Engineer: The target is a HEPN domain-containing protein, and the site mixes leucines and tyrosines with charged side chains along helices and loops. How does a binder cover the greasy parts without stranding charges away from water?

The target sequence: MGSNENLENLLRSGGLKAEPPDRKECEGLMRSAMDRLKDAQTASLSFASRFDLAYNAAHGLALTALRLSGFRSDKRYLVFQCLVHTADVSKVQVRLFALCHERRNLAEYEGYMDEDEALLAQLLESAAQLLARVQEQMGEL

The starting design, an 89-residue minibinder: EDEEEREEKLEKLEKFLERVEKNEADFKKFLEEEEEELKKKKKKGGKGEDDEELKELKEELKAAKKLYKFFQREVKRLRKIIEKVKKEQ

A model of the two together, with the target as the first chain:
Amino acid sequence: MGSNENLENLLRSGGLKAEPPDRKECEGLMRSAMDRLKDAQTASLSFASRFDLAYNAAHGLALTALRLSGFRSDKRYLVFQCLVHTADVSKVQVRLFALCHERRNLAEYEGYMDEDEALLAQLLESAAQLLARVQEQMGEL
Amino acid sequence: EDEEEREEKLEKLEKFLERVEKNEADFKKFLEEEEEELKKKKKKGGKGEDDEELKELKEELKAAKKLYKFFQREVKRLRKIIEKVKKEQ
């Protein structure tokens, strides 16, 4: 219940928009994220492709958690920041997602990203943990 | 002209660097706070029933230190990119 107070503050400041949960939408978002995580483990794909798949899976799961909480945002960074409240994700994991978000944005300007396999492995592990939490939340509905 | 495009690219990159440096600084502060909490828990650990809490904090701190290295690398990487763009005359 304390987590909802922080989300309500973001709603009042305009960072979030209230929208009732939609089970079909959330199931679709979660399923899409699961497919992306599976595809991201395909070794024949380029690093950039695997990273993009893993990142978008994490974002989709974070958005699912936000939508299950009754909110919406089109600001990817904010969606990740809310995970402390929407999915009880640790601050360490939220900062990992923030780092990955910044690496993705940098790629737009640089055109290419050095191949940090250790970061990708950490992102995949954290996304898998997030998936498990979102699946649990979805089952309670 | 190419110089105008380069200047716009540099401006955007420096803005990203500022944001990444802020994230690094915030994470360093987070680590310092967690290390202080760990020290407090160790002081109490011989008396307390909080062994599970202490174990979780140690694991979280270990993960946080590992992740801090990624932030440090990102700052260094971005600085190198900016330097490279500046030398592209």
């Amino acid at each position: 219940m304390g987590s909802n107070e922080n989300l309500e503050n973001l709603l009042r400041s305009g960072g979030l928009k209230a929208e009732p949960p939609d089970r079909k939408e959330c199931e679709g978002l979660m399923r899409s994220a699961m497919d992306r995580l599976k595809d991201a483990q395909t070794a024949s794909l380029s690093f950039a492709s695997r990273f993009d798949l893993a990142y978008n899976a994490a974002h989709g799961l974070a958005l699912t958690a936000l939508r299950l909480s009754g909110f919406r945002s089109d600001k990817r960074y904010l969606v990740f920041q809310c995970l402390v409240h929407t999915a009880d994700v640790s601050k360490v994991q939220v900062r990992l997602f923030a780092l990955c978000h910044e690496r993705r944005n940098l790629a737009e300007y640089e055109g290419y990203m050095d191949e940090d396999e250790a970061l990708l492995a950490q992102l995949l592990e954290s996304a898998a943990q997030l998936l498990a939490r979102v699946q649990e939340q979805m089952g309670e509905l | 002209e190419d110089e105008e495009e380069r200047e716009e690219k540099l401006e955007k990159l420096e803005k990203f660097l500022e944001r990444v440096e802020k994230n690094e600084a915030d994470f360093k502060k987070f680590l310092e706070e967690e290390e202080e909490e760990l020290k407090k828990k160790k002081k109490k650990g011989g008396k307390g029933e909080d062994d599970e809490e202490l174990k979780e904090l140690k694991e979280e701190l270990k993960a946080a230190k590992k992740l801090y290295k990624f932030f440090q690398r990102e700052v260094k990487r971005l600085r190198k990119i900016i330097e490279k763009v500046k030398k592209e005359q």

Analyst: Every structure and effect here is predicted by a model, and no binding has been measured. Each candidate is compared with the reference, the best design so far. Initially that is the starting design, which has no reliable placement on the target.

Engineer: What comes of L67→E with F70→S, in the binder's second helix?

Analyst: The pair underperforms in silico. Two hydrophobic side chains become polar, but neither design docks convincingly, so contacts cannot explain the result.

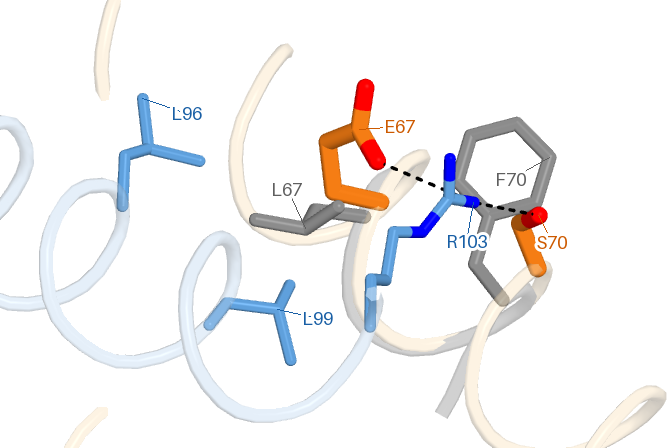
L67→E and F70→S near target L96, L99 and R103, with the old binder overlaid on the new pose, old side chains gray, new ones orange and target residues blue. Each close-up shows one of several predicted models, with close polar atoms joined by dashes; the text goes by what most predictions agree on, which may be fewer bonds.

Engineer: And K12→T, in the first helix?

Analyst: It is predicted to be neutral. Trading a long cation for a short polar group leaves the binder's placement unresolved.

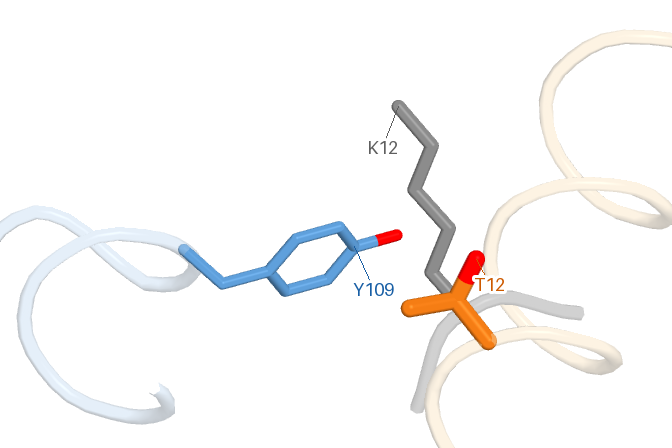
K12→T beside target Y109.

Engineer: How about R19→L in the first helix, with F70→Y?

Analyst: This candidate is level with the reference in silico. With a charge removed and a hydroxyl added, there is still no trustworthy pose, and the starting design stays.

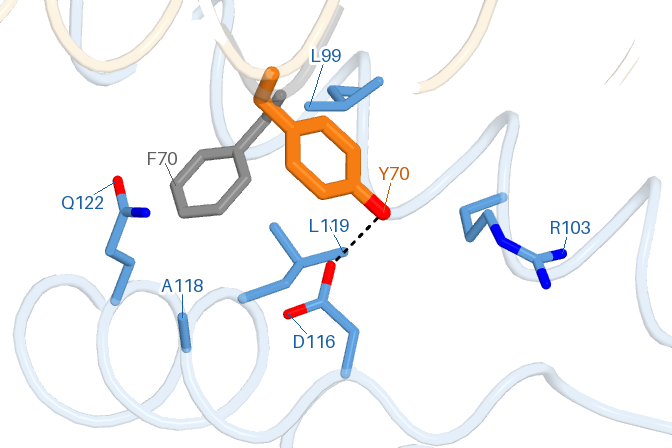
F70→Y with target L99, R103, D116, A118, L119 and Q122.

Engineer: What does R77→Y do in the second helix?

Analyst: It outperforms the start by a wide margin in silico and becomes the reference. The binder now has a defined pose, with its tyrosine lying against target loop residues Y112, M113 and D114 and hydrogen bonding to the M113 backbone. A flat ring with a polar tip plausibly suits this loop better than a flexible arginine.

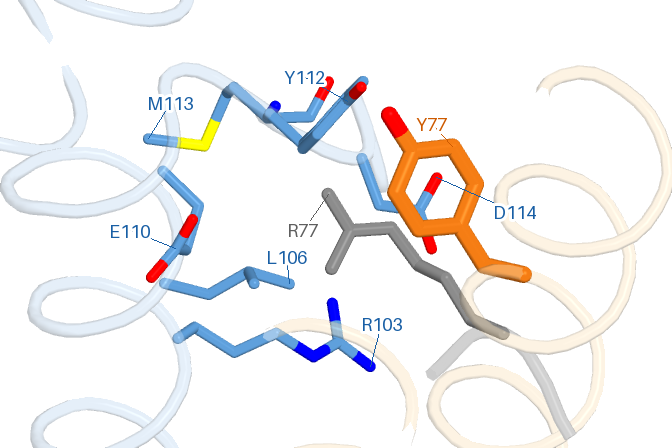
R77→Y among target R103, L106, E110, Y112, M113 and D114.

Engineer: Then K12→Y together with Y77→W?

Analyst: They are predicted to be deleterious. Binder position 12 goes from grazing target E110 to resting on Y109. The tryptophan keeps the loop contacts and reaches target L106, but loses the backbone hydrogen bond. That loss may matter, though neither mutation is tested alone.

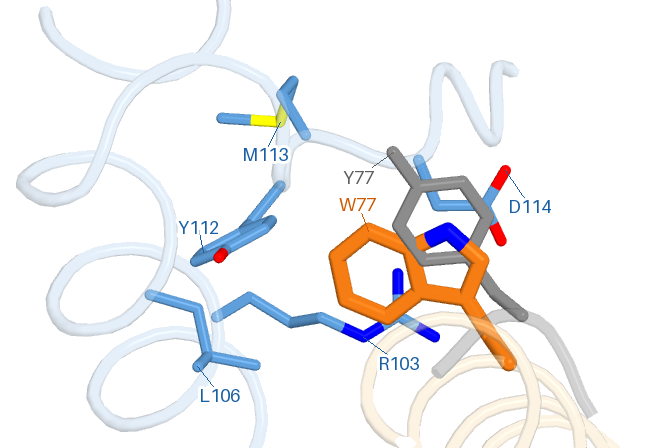
Y77→W with target R103, L106, Y112, M113 and D114.

Engineer: What about A64→K and K66→R, in the second helix?

Analyst: This candidate underperforms severely in silico, and the pose becomes uncertain again. In the reference, binder A64 just reaches target V92, and binder K66 hydrogen bonds to target Q122. A long cation may fit poorly beside the valine, but the arginine could also be responsible.

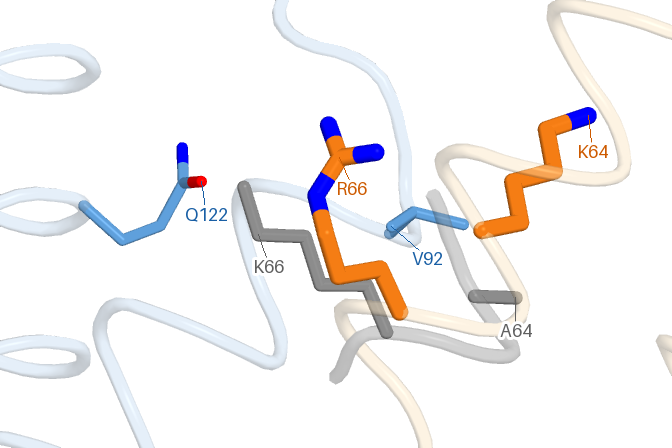
A64→K and K66→R near target V92 and Q122.

Engineer: And R19→G with E60→D, one in each helix?

Analyst: The prediction is deleterious. Glycine gives up the salt bridge from binder R19 to target E102, while the shorter aspartate retains little of the glutamate's contact with target V92. Glycine also tends to destabilize helices, so several causes are possible.

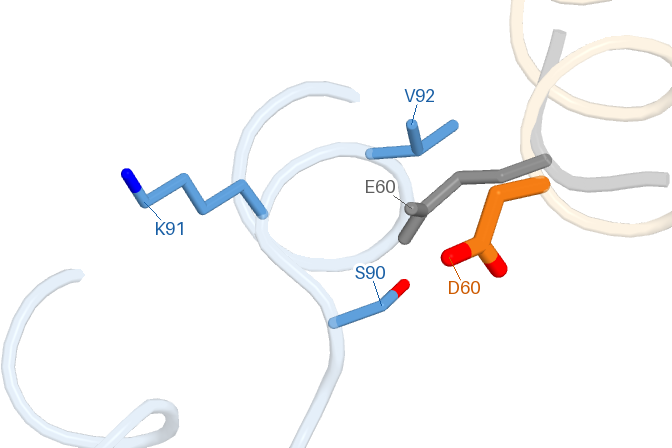
E60→D beside target S90, K91 and V92.

Engineer: How does F30→G fare, in the first helix?

Analyst: It underperforms in silico. The phenylalanine covers target V92 and R95, whereas glycine makes no lasting contact, and binder K9 and L13 also lose touch with target Y112. The ring may help seat the whole helix.

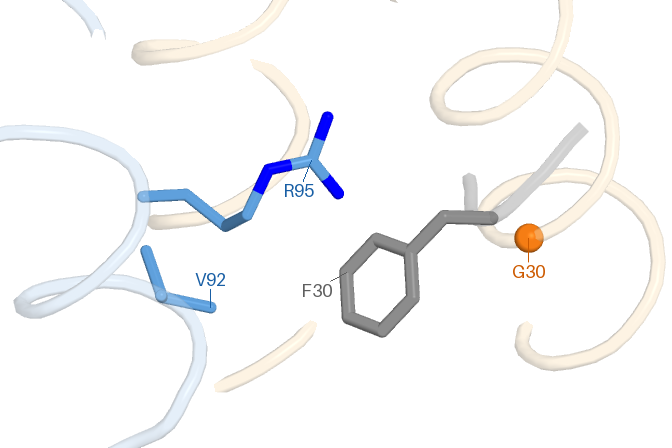
F30→G with target V92 and R95.

Engineer: What about V20→F and N23→M in that helix?

Analyst: Together they are predicted to be beneficial, and both enter the reference. Binder V20 has no persistent contact, but F20 reaches target E102 and R103. Binder N23 only brushes E102, while M23 settles against it and target A98. The pair probably helps by covering more surface, since even charged side chains have nonpolar stems.

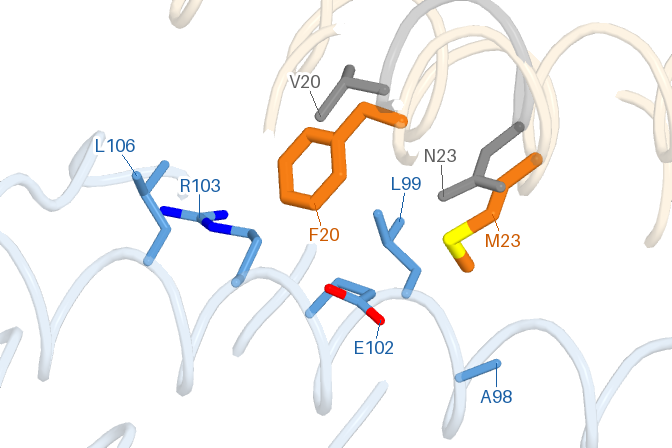
V20→F and N23→M among target A98, L99, E102, R103 and L106.

Engineer: Back at position 30, what does F30→N do?

Analyst: It underperforms the reference in silico. The ring here spans target K91, V92 and R95, and asparagine keeps only R95. As with glycine, lost nonpolar coverage is the likely cost.

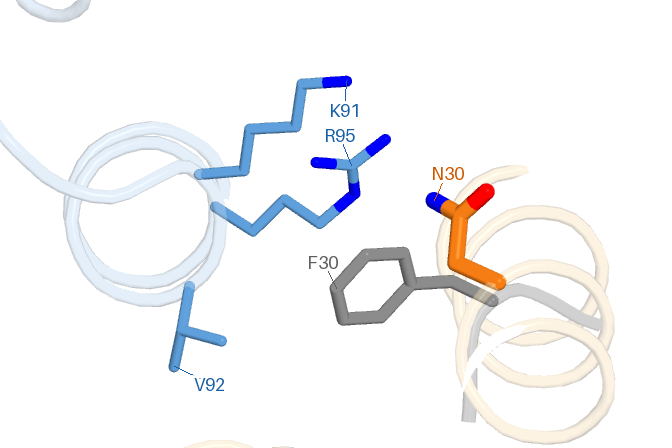
F30→N beside target K91, V92 and R95.

Engineer: And M23→I combined with F70→N?

Analyst: That is predicted to be strongly deleterious. Isoleucine loses target A98 and scarcely reaches E102. Asparagine replaces the ring's packing against target A118, L119 and Q122 with a hydrogen bond to Q122, while binder K66 loses its own bond there. Packing thins on both helices, so neither mutation can take all the blame.

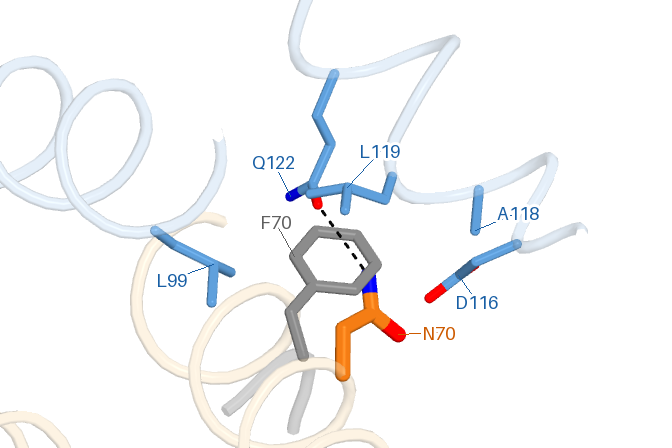
F70→N with target L99, D116, A118, L119 and Q122.

Engineer: What follows from F16→K in the first helix and R73→V in the second?

Analyst: The pair is predicted to be neutral and is not kept. Binder position 16 exchanges packing against target N105, L106 and Y109 for a salt bridge to E102. Binder position 73 exchanges a salt bridge to target D116 for contact with E115. The gains and losses may cancel.

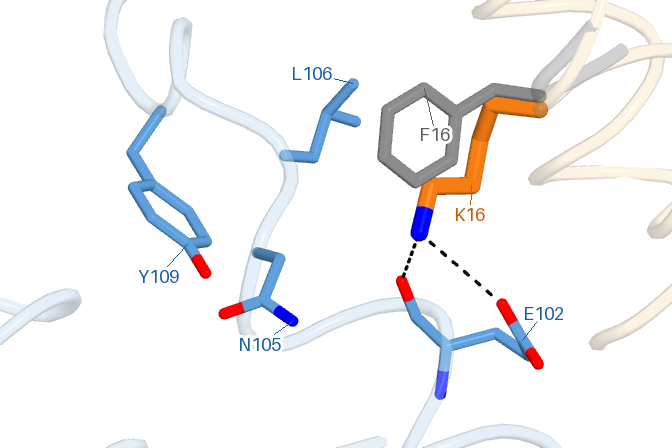
F16→K near target E102, N105, L106 and Y109.

Engineer: How about F70→L alone?

Analyst: It makes no appreciable difference in silico, so F70 stays. Leucine covers the same target residues, A118, L119 and Q122, suggesting that hydrophobic bulk matters here more than aromaticity.

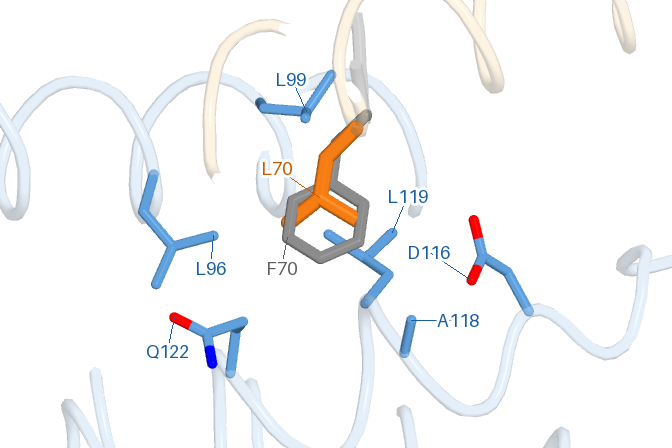
F70→L among target L96, L99, D116, A118, L119 and Q122.

Engineer: And F30→E with A64→L?

Analyst: This candidate underperforms in silico. Glutamate forms a salt bridge with target R95 in place of the ring's broader packing. Leucine meets target V92 more fully than alanine does, while binder E60 loses that contact. The result fits a preference for hydrophobic bulk at position 30, although the leucine may contribute.

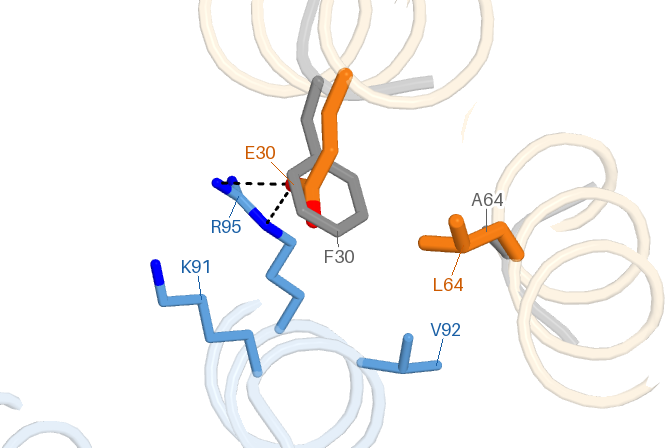
F30→E and A64→L with target K91, V92 and R95.

Engineer: What does L67→D do?

Analyst: It is predicted to be highly deleterious. The leucine nestles against target V92, R95 and L96, whereas aspartate only skims V92 and Q122. Binder E60 also loses its packing, and K66 its hydrogen bond. A short carboxylate is costly to take out of water, which probably makes it a poor match for this greasy patch.

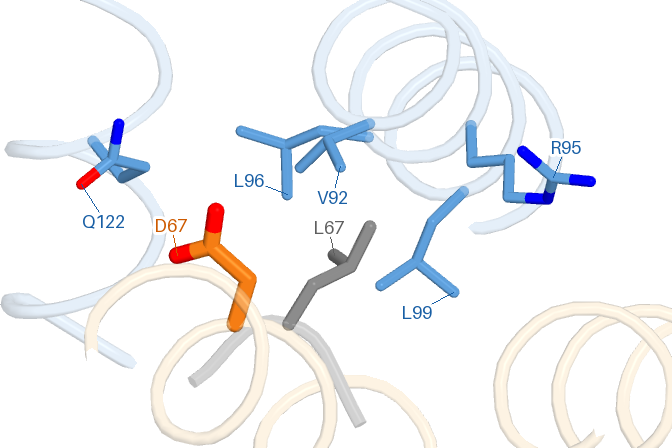
L67→D among target V92, R95, L96, L99 and Q122.

Engineer: And E74→I, further along the second helix?

Analyst: It outperforms the reference in silico and is carried forward. Both side chains lie against target L99 and R103. Isoleucine forfeits a salt bridge with R103, but removes a negative charge close to target D114. Less repulsion and a better partner for L99 seem to outweigh the lost ion pair.

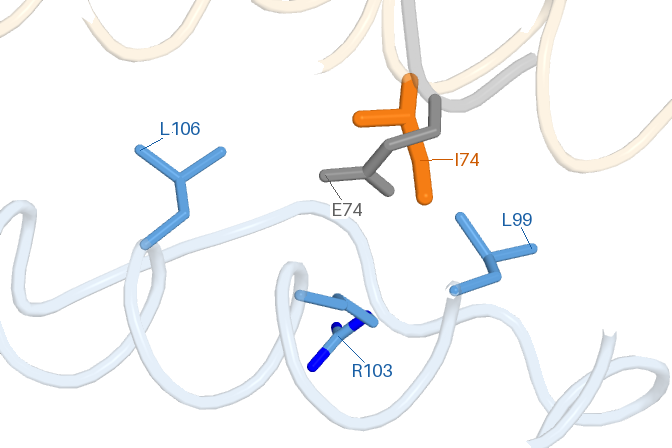
E74→I beside target L99, R103 and L106.

Engineer: What about K9→R in the first helix with F71→A in the second?

Analyst: The combination is predicted to be beneficial and becomes the reference. Lysine only grazes target Y109 and E110, while arginine lies against the tyrosine and forms a salt bridge with the glutamate. Alanine largely gives up the ring's contact with target L99, which binder M23 now reaches, and binder D26 gains a salt bridge to target R95. Either mutation, or both, could account for the gain.

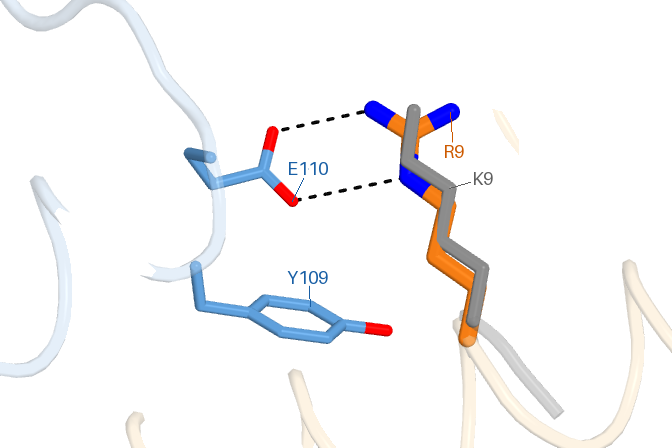
K9→R with target Y109 and E110.

Engineer: How does I81→K fare, in the second helix?

Analyst: It comes out neutral in silico and is not adopted. A marginal contact with target E110 becomes a salt bridge, which may add little because binder R9 already pairs with that glutamate.

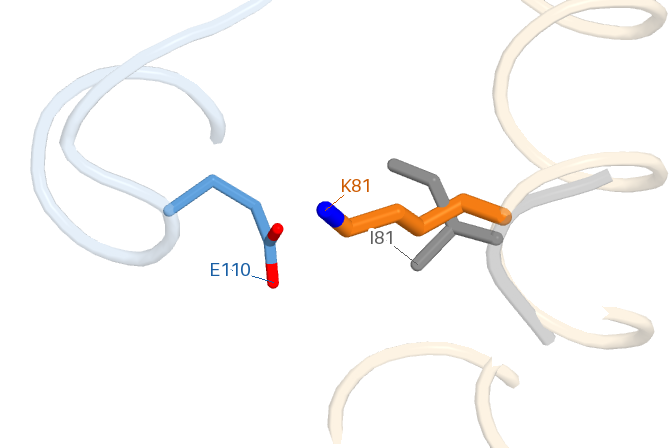
I81→K beside target E110.

Engineer: Which design is best overall?

Analyst: The one carrying K9→R, V20→F, N23→M, F71→A, E74→I and R77→Y. It far outperforms the start in silico, and its interface is confidently predicted.

Its sequence: EDEEEREERLEKLEKFLERFEKMEADFKKFLEEEEEELKKKKKKGGKGEDDEELKELKEELKAAKKLYKFAQRIVKYLRKIIEKVKKEQ

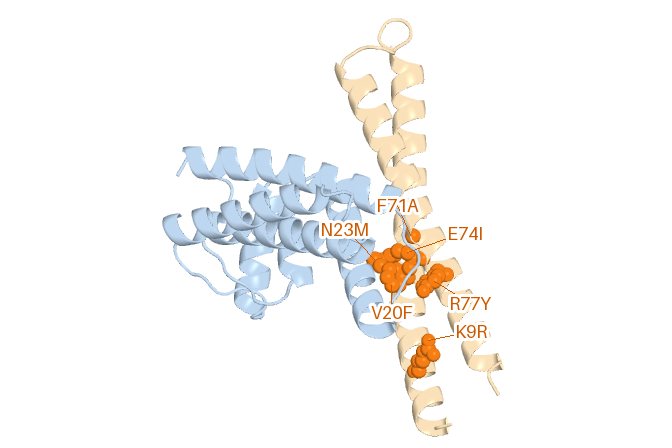
The final complex, with the target pale blue, the binder pale orange and side chains that differ from the start as orange spheres.

Engineer: So what does this target want from a binder?

Analyst: The predictions favor two helices presenting a hydrophobic face. Tyrosine at binder position 77 gives the clearest gain, lying on the target loop and hydrogen bonding to its backbone, at Y112 in the final design. Binder F30 and L67 supply nonpolar bulk around target V92, R95 and L96. Binder position 70 accepts phenylalanine or leucine against target A118 and L119, and position 74 favors isoleucine over glutamate. Binder F20 and M23, supported only as a pair, extend the coverage around target L99 and E102.

Around that face, binder R9, R19, D26 and R73 pair with target E110, E102, R95 and D116 respectively, though an added salt bridge does not guarantee a gain. The predictions argue against small or polar residues at binder position 30 and acids at 67. More tentatively, because the mutations come paired, they disfavor small polar residues at 70, tryptophan at 77, and lysine at 64 together with arginine at 66.